Biochemist: A valine on one of the target's helices sits against both an arginine and a phenylalanine of the binder. The target is a DUF1653 domain-containing protein from Eubacteriales, and the binder is a 74-residue minibinder.

The target sequence is MGETGGAGTENIELAGRKVLIVREIKAGEYYRHFKGGLYHVTGIAKDADTERLVVVYQALYGDEELWVRDYEEFAGEVDRKKYPDVEQRYRFEKVEEPKETNPLLLRFLDAESYEEKLELLQSWEACADDTLLESIAVSLDIVLGHGTVKEKYRQVLNCLKTMEHFETNRFR

The binder starts as QRYFSEEEIEELAKEFKEKLEEIAKEYGVSLSSELLKWGIELFERFAEILKNPSTIIEIALRIAKKAIKKAKKQ

In silico complex, binder last:
């Protein structure tokens, strides 16, 4: 029994026979292979010789190669005899479009000193939004008060200045 | 706005905890109940802010890993 986007299985009729639709795979969808790789389905095509459907998909990792696979193989289940410990039912399971972690937050977290973190935050006064400021506050173990983005920016900035000040003067 | 039900938070927190335990083992640091509680609270605070589960786990683990590294050096 298969599922389409978490939905149940449907039956259709082809050439006078009922055929169980395992899952509908559409261009534009994102899938995770049971070994962990993420893929973007770029198209559904027909093999010119066999007229069988194929799924065209691109890896979202490494060299981002473009692949093709028979539609039914793509939509199929994990071979439990070969992979008994895999929890994923299908070889490829639909996932939401992946979103990149905010690169500004990553730069802030990766900065090794409060001086570097302070320089980054100061450069972001015009573009920092509520989510970024709240995330930075959590990373610094700060509880922000309710307020506007500008008020939150100032709160984080003041705390970070204090942290930088004590870090710098510790070596005197 | 909250993005996750309590059941979803519990499932994600279990995944986070397992990965945090792996990191502590890698660094040879015993994961005290206080450090684990702090890590779970950190994760939960990000879950109130961010809507992507993999991002929440990635960010929380990145922060917790640095805390584990600092605890080892003491």
């Amino acid at each position: 029994m298969g599922e389409t986007g978490g939905a149940g299985t449907e039956n259709i009729e082809l050439a006078g026979r009922k055929v169980l639709i395992v899952r509908e795979i559409k261009a534009g969808e994102y899938y995770r292979h049971f070994k962990g790789g993420l893929y973007h389905v770029t198209g559904i095509a027909k093999d010119a010789d066999t007229e069988r459907l194929v799924v065209v998909y691109q890896a979202l990792y490494g060299d981002e190669e473009l692949w093709v696979r028979d539609y039914e193989e793509f939509a199929g289940e994990v071979d439990r005899k070969k992979y008994p410990d895999v929890e994923q039912r299908y070889r490829f399971e639909k996932v939401e479009e992946p979103k990149e972690t905010n690169p500004l937050l990553l730069r802030f977290l990766d900065a090794e000193s409060y001086e570097e973190k302070l320089e980054l935050l100061q450069s972001w006064e015009a573009c920092a939004d509520d989510t970024l400021l709240e995330s930075i506050a959590v990373s610094l173990d700060i509880v922000l008060g309710h307020g506007t983005v500008k008020e939150k920016y100032r709160q984080v900035l003041n705390c970070l200045k204090t942290m930088e000040h004590f870090e710098t003067n510790r070596f005197r | 706005q909250r993005y996750f039900s309590e059941e979803e938070i519990e499932e994600l927190a279990k995944e986070f905890k397992e990965k945090l335990e792996e990191i502590a083992k890698e660094y040879g640091v015993s994961l005290s109940s206080e450090l684990l509680k702090w890590g779970i609270e950190l994760f939960e605070r990000f879950a109130e802010i961010l809507k992507n589960p993999s991002t929440i786990i990635e960010i929380a683990l990145r922060i917790a890993k640095k805390a584990i590294k600092k605890a080892k050096k003491q």

Structural biologist: That valine is V138. Binder helix 2 lies along the target's T131 to I142, and helix 3 along its T101 to D110. All structures and binding effects here are computed, not measured.

Biochemist: Would you rate L36M, W38Y and R45K, in binder helix 2, as positive, negative or null for affinity?

Structural biologist: Null, most likely, so the starting design remains the current lead. Binder positions 36 and 38 make no steady contact before or after. K45 keeps arginine's packing on the target's V138 and salt bridge to D141, but loses the hydrogen bond to the I142 backbone, which suggests that bond is dispensable.

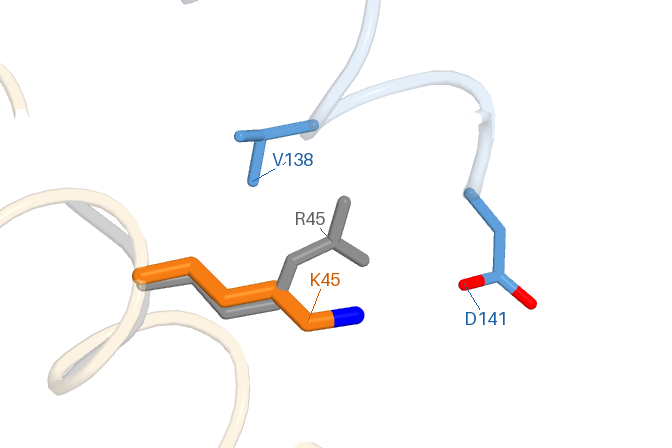
R45K by target V138 and D141, with the old binder laid onto the new pose; old side chains are gray, new ones orange and target residues blue. Dashes in these pictures mark polar contacts in a single prediction; the description keeps to bonds found in a majority of the models.

Biochemist: Do F46V, K51E and T55H raise, lower or preserve binding?

Structural biologist: They lower predicted binding sharply, leaving no reliable pose. In the current lead, F46 rests on the target's S135 and V138, T55 hydrogen-bonds to its T101, and loop residue K51 has no steady partner. Valine may be too short to replace the ring, but the mutations aren't separated.

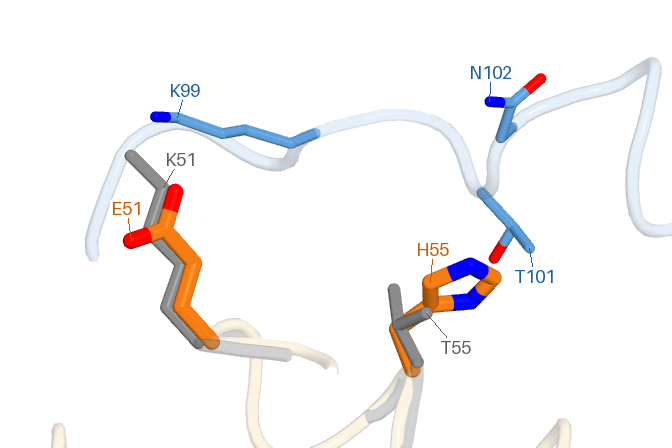
T55H and K51E laid onto the earlier pose, near target K99, T101 and N102.

Biochemist: Is the candidate with L42F, R62E and K66A a stronger binder?

Structural biologist: No, it's predicted to be far weaker, with no convincing placement. L42 only grazed the target's V138, but R62 formed a salt bridge with its D110, and K66 hydrogen-bonded to its L109 backbone. Glutamate would probably repel D110, and alanine's side chain can't donate that bond.

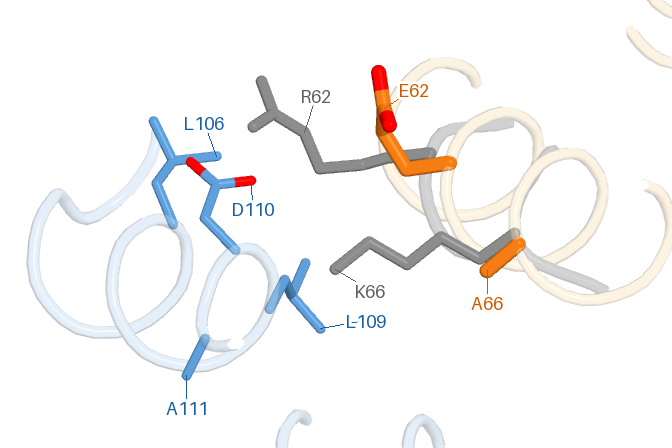
R62E and K66A laid onto the earlier pose, near target L106, L109, D110 and A111.

Biochemist: Do E41R and F43L in helix 2, with K70R in helix 3, compromise binding?

Structural biologist: They don't; they're predicted to strengthen it, and all three carry forward in the current lead. None contacts the target steadily, before or after. The binder's K66 gains a hydrogen bond to the target's D110 backbone, but the contacts don't explain how these mutations help.

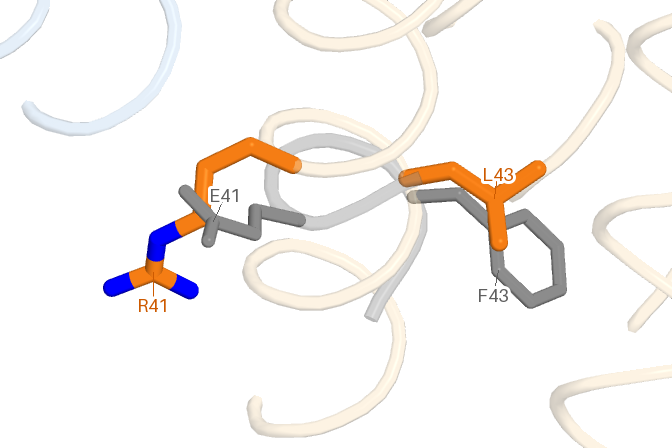
E41R and F43L, with no target residue close enough to draw.

Biochemist: How does a candidate with I49V, R62Y and I63R stack up against the current lead?

Structural biologist: Behind it in predicted binding, and in a different pose. I49 packed against the target's T131 and E134, whereas valine only brushes E134 and V138. Y62 hydrogen-bonds to the target's K117 but gives up the D110 salt bridge. R63 loses isoleucine's packing on L109 and S139, perhaps because a charge suits that spot poorly.

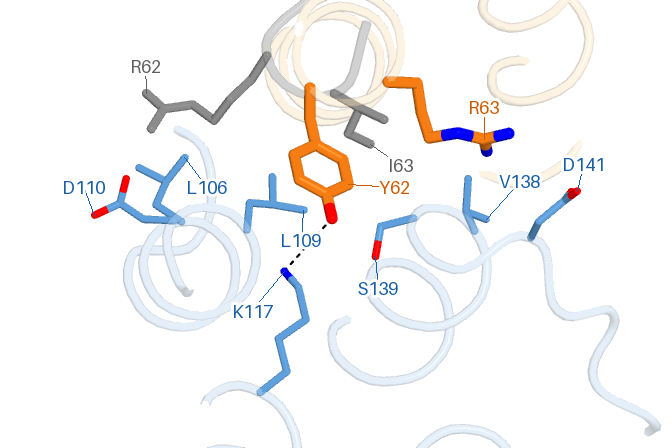
R62Y and I63R with target L106, L109, D110, K117, V138, S139 and D141.

Biochemist: How would you rate R45Y, F46V and R62Y for affinity?

Structural biologist: Strongly negative, most likely; no dependable pose emerges. Neutral tyrosines can't reproduce the arginines' salt bridges to the target's D141 and D110, and valine shrinks the cover over V138. Any of these losses could contribute.

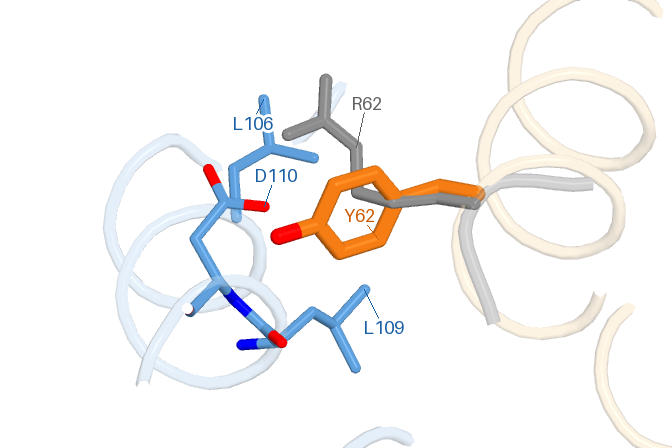
R62Y laid onto the earlier pose, near target L106, L109 and D110.

Biochemist: Which way do I49T, N52W and I63F move binding?

Structural biologist: Far down, in the prediction, with no trustworthy arrangement. Threonine is smaller and more polar than the isoleucine on the target's T131 and E134, and phenylalanine may crowd its L109 and S139. N52, in a binder loop, had no steady contact to lose.

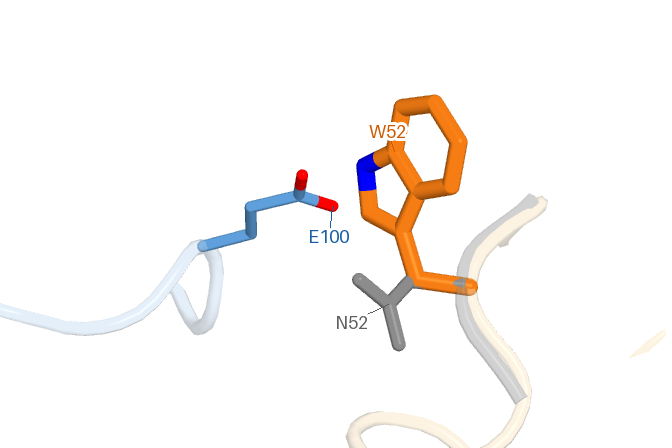
N52W laid onto the earlier pose, near target E100.

Biochemist: Do L42Q, R45I and I49F make a stronger binder?

Structural biologist: No, the predicted binding is much weaker and the pose uncertain. All three lie along the same target helix. Glutamine puts a polar group where L42 packed on V138, isoleucine removes the charge facing D141, and phenylalanine adds bulk by E134. I can't apportion the blame.

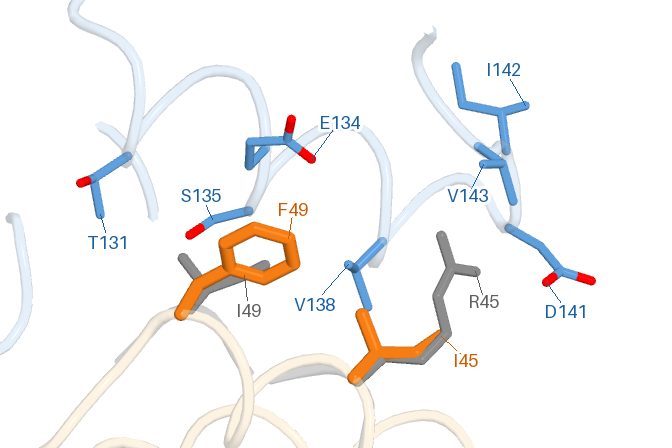
I49F and R45I laid onto the earlier pose, near target T131, E134, S135, V138, D141, I142 and V143.

Biochemist: Tell me if I49Y, N52R and I59F compromise binding.

Structural biologist: Yes, predicted binding suffers, despite new contacts. Y49 hydrogen-bonds to the target's E134, R52 reaches its T101, and F59 trades T101 for L106 and L109 while keeping L105. But the pose shifts: binder T55 stops packing on T101, and E58 and K66 lose their hydrogen bonds to T101 and D110. The larger side chains may displace helix 3.

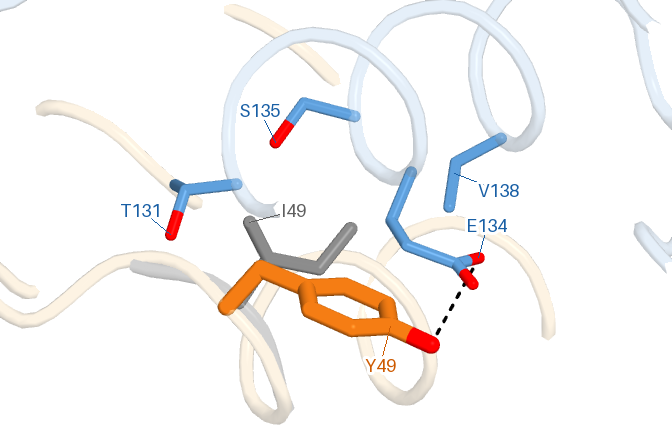
I49Y by target T131, E134, S135 and V138, with the old binder laid onto the new pose.

Biochemist: Where do F46M, E58R and R62K stand against the current lead?

Structural biologist: Behind it, by the prediction. M46 still packs on the target's S135 and V138, and K62 still pairs with D110, though without packing against it. R58 loses glutamate's hydrogen bond to T101, and binder K66 loses its bond to the D110 backbone. Similar chemistry may not ensure a similar fit.

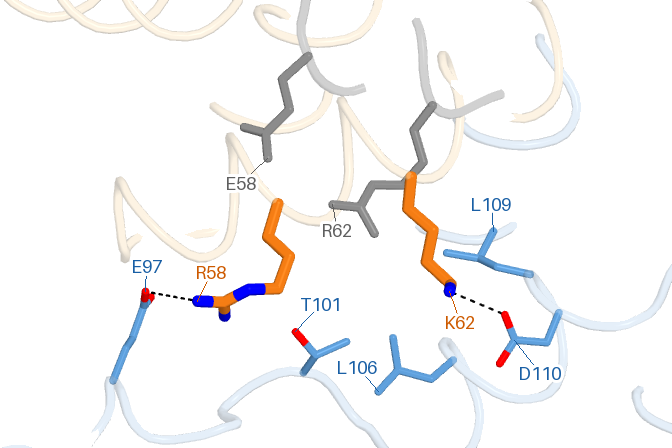
R62K and E58R with target E97, T101, L106, L109 and D110.

Biochemist: Are L20F, I59L and A67E positive, negative or null?

Structural biologist: Null, most likely, so they aren't kept. Binder positions 20, in helix 1, and 67, in helix 3, stay free of steady contact. L59 keeps isoleucine's packing on the target's L105 but not on T101, so a similarly sized hydrophobic residue seems adequate.

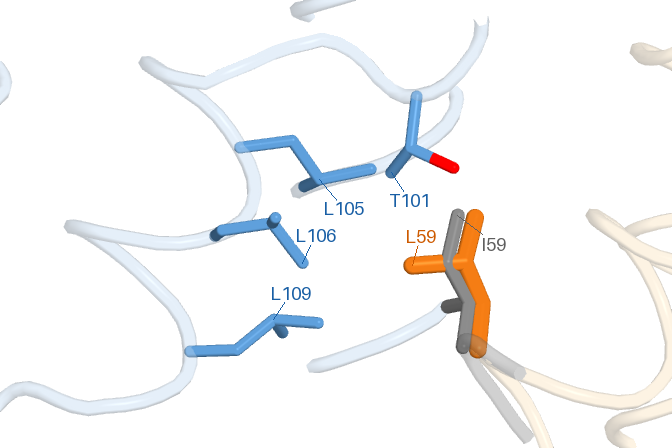
I59L with target T101, L105, L106 and L109.

Biochemist: What do R45G, R62L and K66F do to binding?

Structural biologist: They're predicted to lower it greatly, and no clear pose survives. Neither salt bridge, to the target's D141 or D110, can form, and phenylalanine can't replace lysine's hydrogen bonds to the backbone from L109 to A111. Glycine may also loosen helix 2.

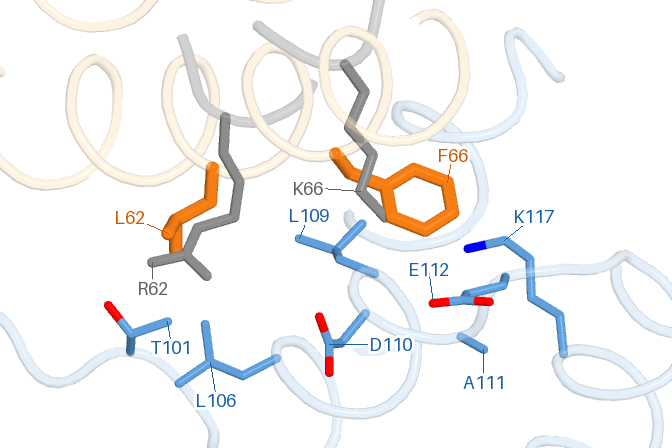
K66F and R62L with target T101, L106, L109, D110, A111, E112 and K117.

Biochemist: Does the candidate with R45M, E58I and I59L bind more strongly?

Structural biologist: No, far more weakly in the prediction, without a credible pose. I59L was tolerated earlier, so suspicion falls on the others. Methionine can't form a salt bridge with the target's D141, nor can isoleucine hydrogen-bond to its T101.

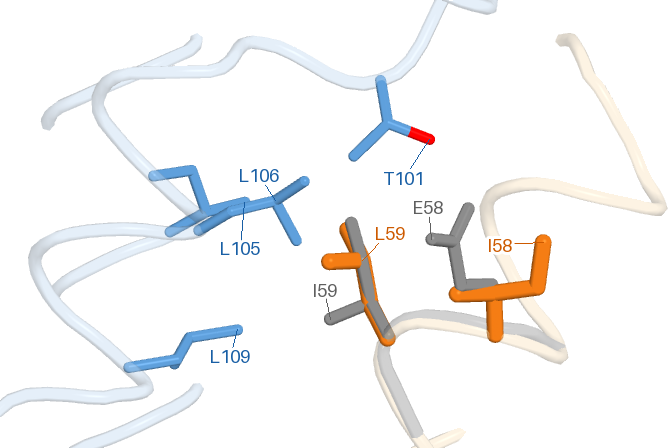
I59L and E58I laid onto the earlier pose, near target T101, L105, L106 and L109.

Biochemist: Is binding compromised by N52Y, T55Q and E58Y?

Structural biologist: No, predicted binding is intact, and the current lead stays. Y52 gains packing on the target's K99. Q55 exchanges threonine's hydrogen bond to T101 for bonds to the K99 and E100 backbone. Y58 only skims T101 and L106, and binder R62 slips off L109. Gains may offset losses, and glutamate at 58 appears replaceable.

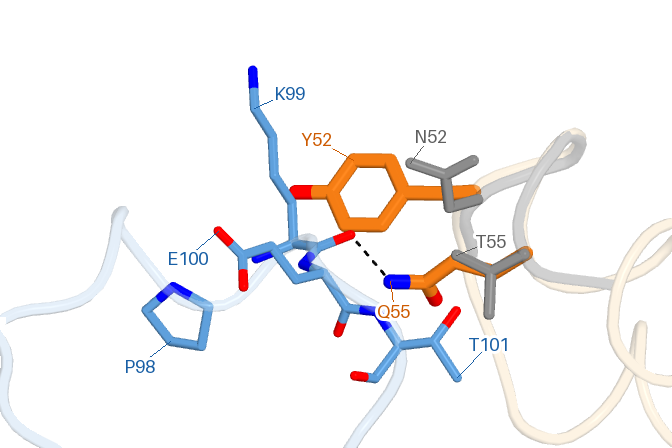
T55Q and N52Y with target P98, K99, E100 and T101.

Biochemist: How does a candidate with I49Q, N52S and I59E compare?

Structural biologist: It's predicted to fall far behind, with no settled pose. N52 had no steady partner, but both packing isoleucines become polar. A charge against the target's hydrophobic L105 is plausibly costly, though I59E isn't isolated.

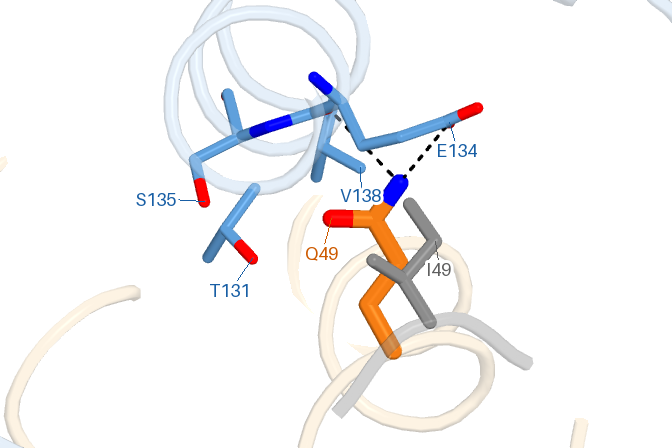
I49Q with target T131, E134, S135 and V138.

Biochemist: Can you rate F46L, E58K and I63L for affinity?

Structural biologist: Very negative, most likely, and the pose shifts. L46 keeps the target's V138 but loses S135, K58 merely grazes T101 where glutamate hydrogen-bonded, and L63 retains L109 and S139. Those modest changes don't fully explain so large a drop.

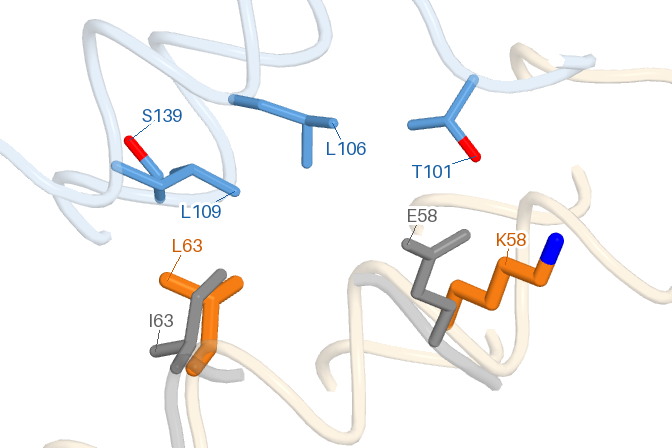
I63L and E58K with target T101, L106, L109 and S139.

Biochemist: Do S30P, L50Y and K51P, all in binder loops, raise, lower or preserve binding?

Structural biologist: They raise predicted binding, and all carry forward. L50 hardly reached the target's T131 and S135; tyrosine packs on both and hydrogen-bonds to S135. Binder N52 now meets the target's L38, while I49 leaves T131 and T55 leaves T101. Neither position 30 nor 51 makes steady contact, though prolines may stiffen the loops, so tyrosine can't take sole credit.

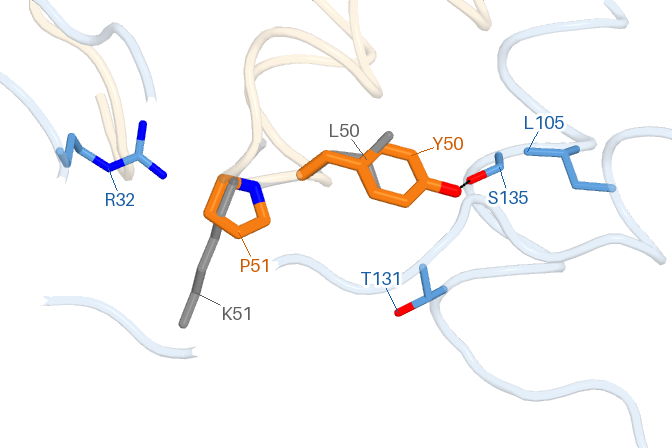
L50Y and K51P by target R32, L105, T131 and S135, with the old binder laid onto the new pose.

Biochemist: Which design is best overall?

Structural biologist: That one, combining S30P, E41R, F43L, L50Y, K51P and K70R. It's predicted to bind better than the start, with a confidently modelled interface.

Its sequence is QRYFSEEEIEELAKEFKEKLEEIAKEYGVPLSSELLKWGIRLLERFAEIYPNPSTIIEIALRIAKKAIKRAKKQ

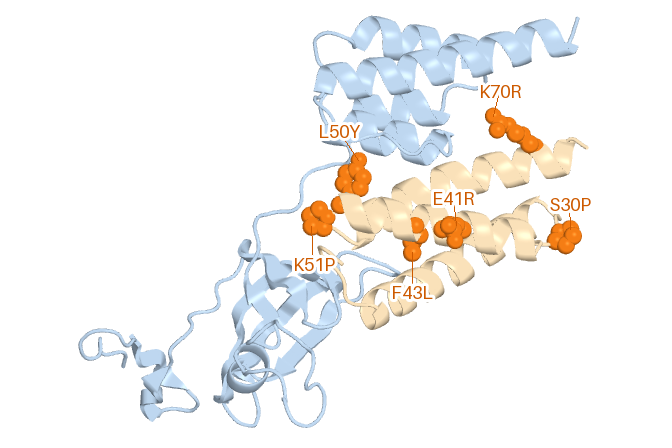
The final complex, with the target pale blue, the binder pale orange and side chains that differ from the start as orange spheres.

Biochemist: What does this target want from a binder?

Structural biologist: The predictions favor hydrophobic packing flanked by positive charges. Binder L42 and F46 cover the target's V138, I49 meets E134, I59 rests on L105, and I63 on L109 and S139. Tyrosine at 50 offers a ring and a hydroxyl to the target's S135.

For charge, they favor arginine or lysine at 45 facing the target's D141, arginine at 62 facing D110, and lysine at 66, which finally bonds to the D110 backbone and pairs with E112. At the edges, binder E58 hydrogen-bonds to the target's T101, E8 and E15 reach the backbone of its G36 and G62, and N52 and P53 pack on its L38.

They disfavor candidates that remove those positive charges, replace F46, resize I49, or put charges at 59 or 63. Since the mutations come in groups, each preference is an inference.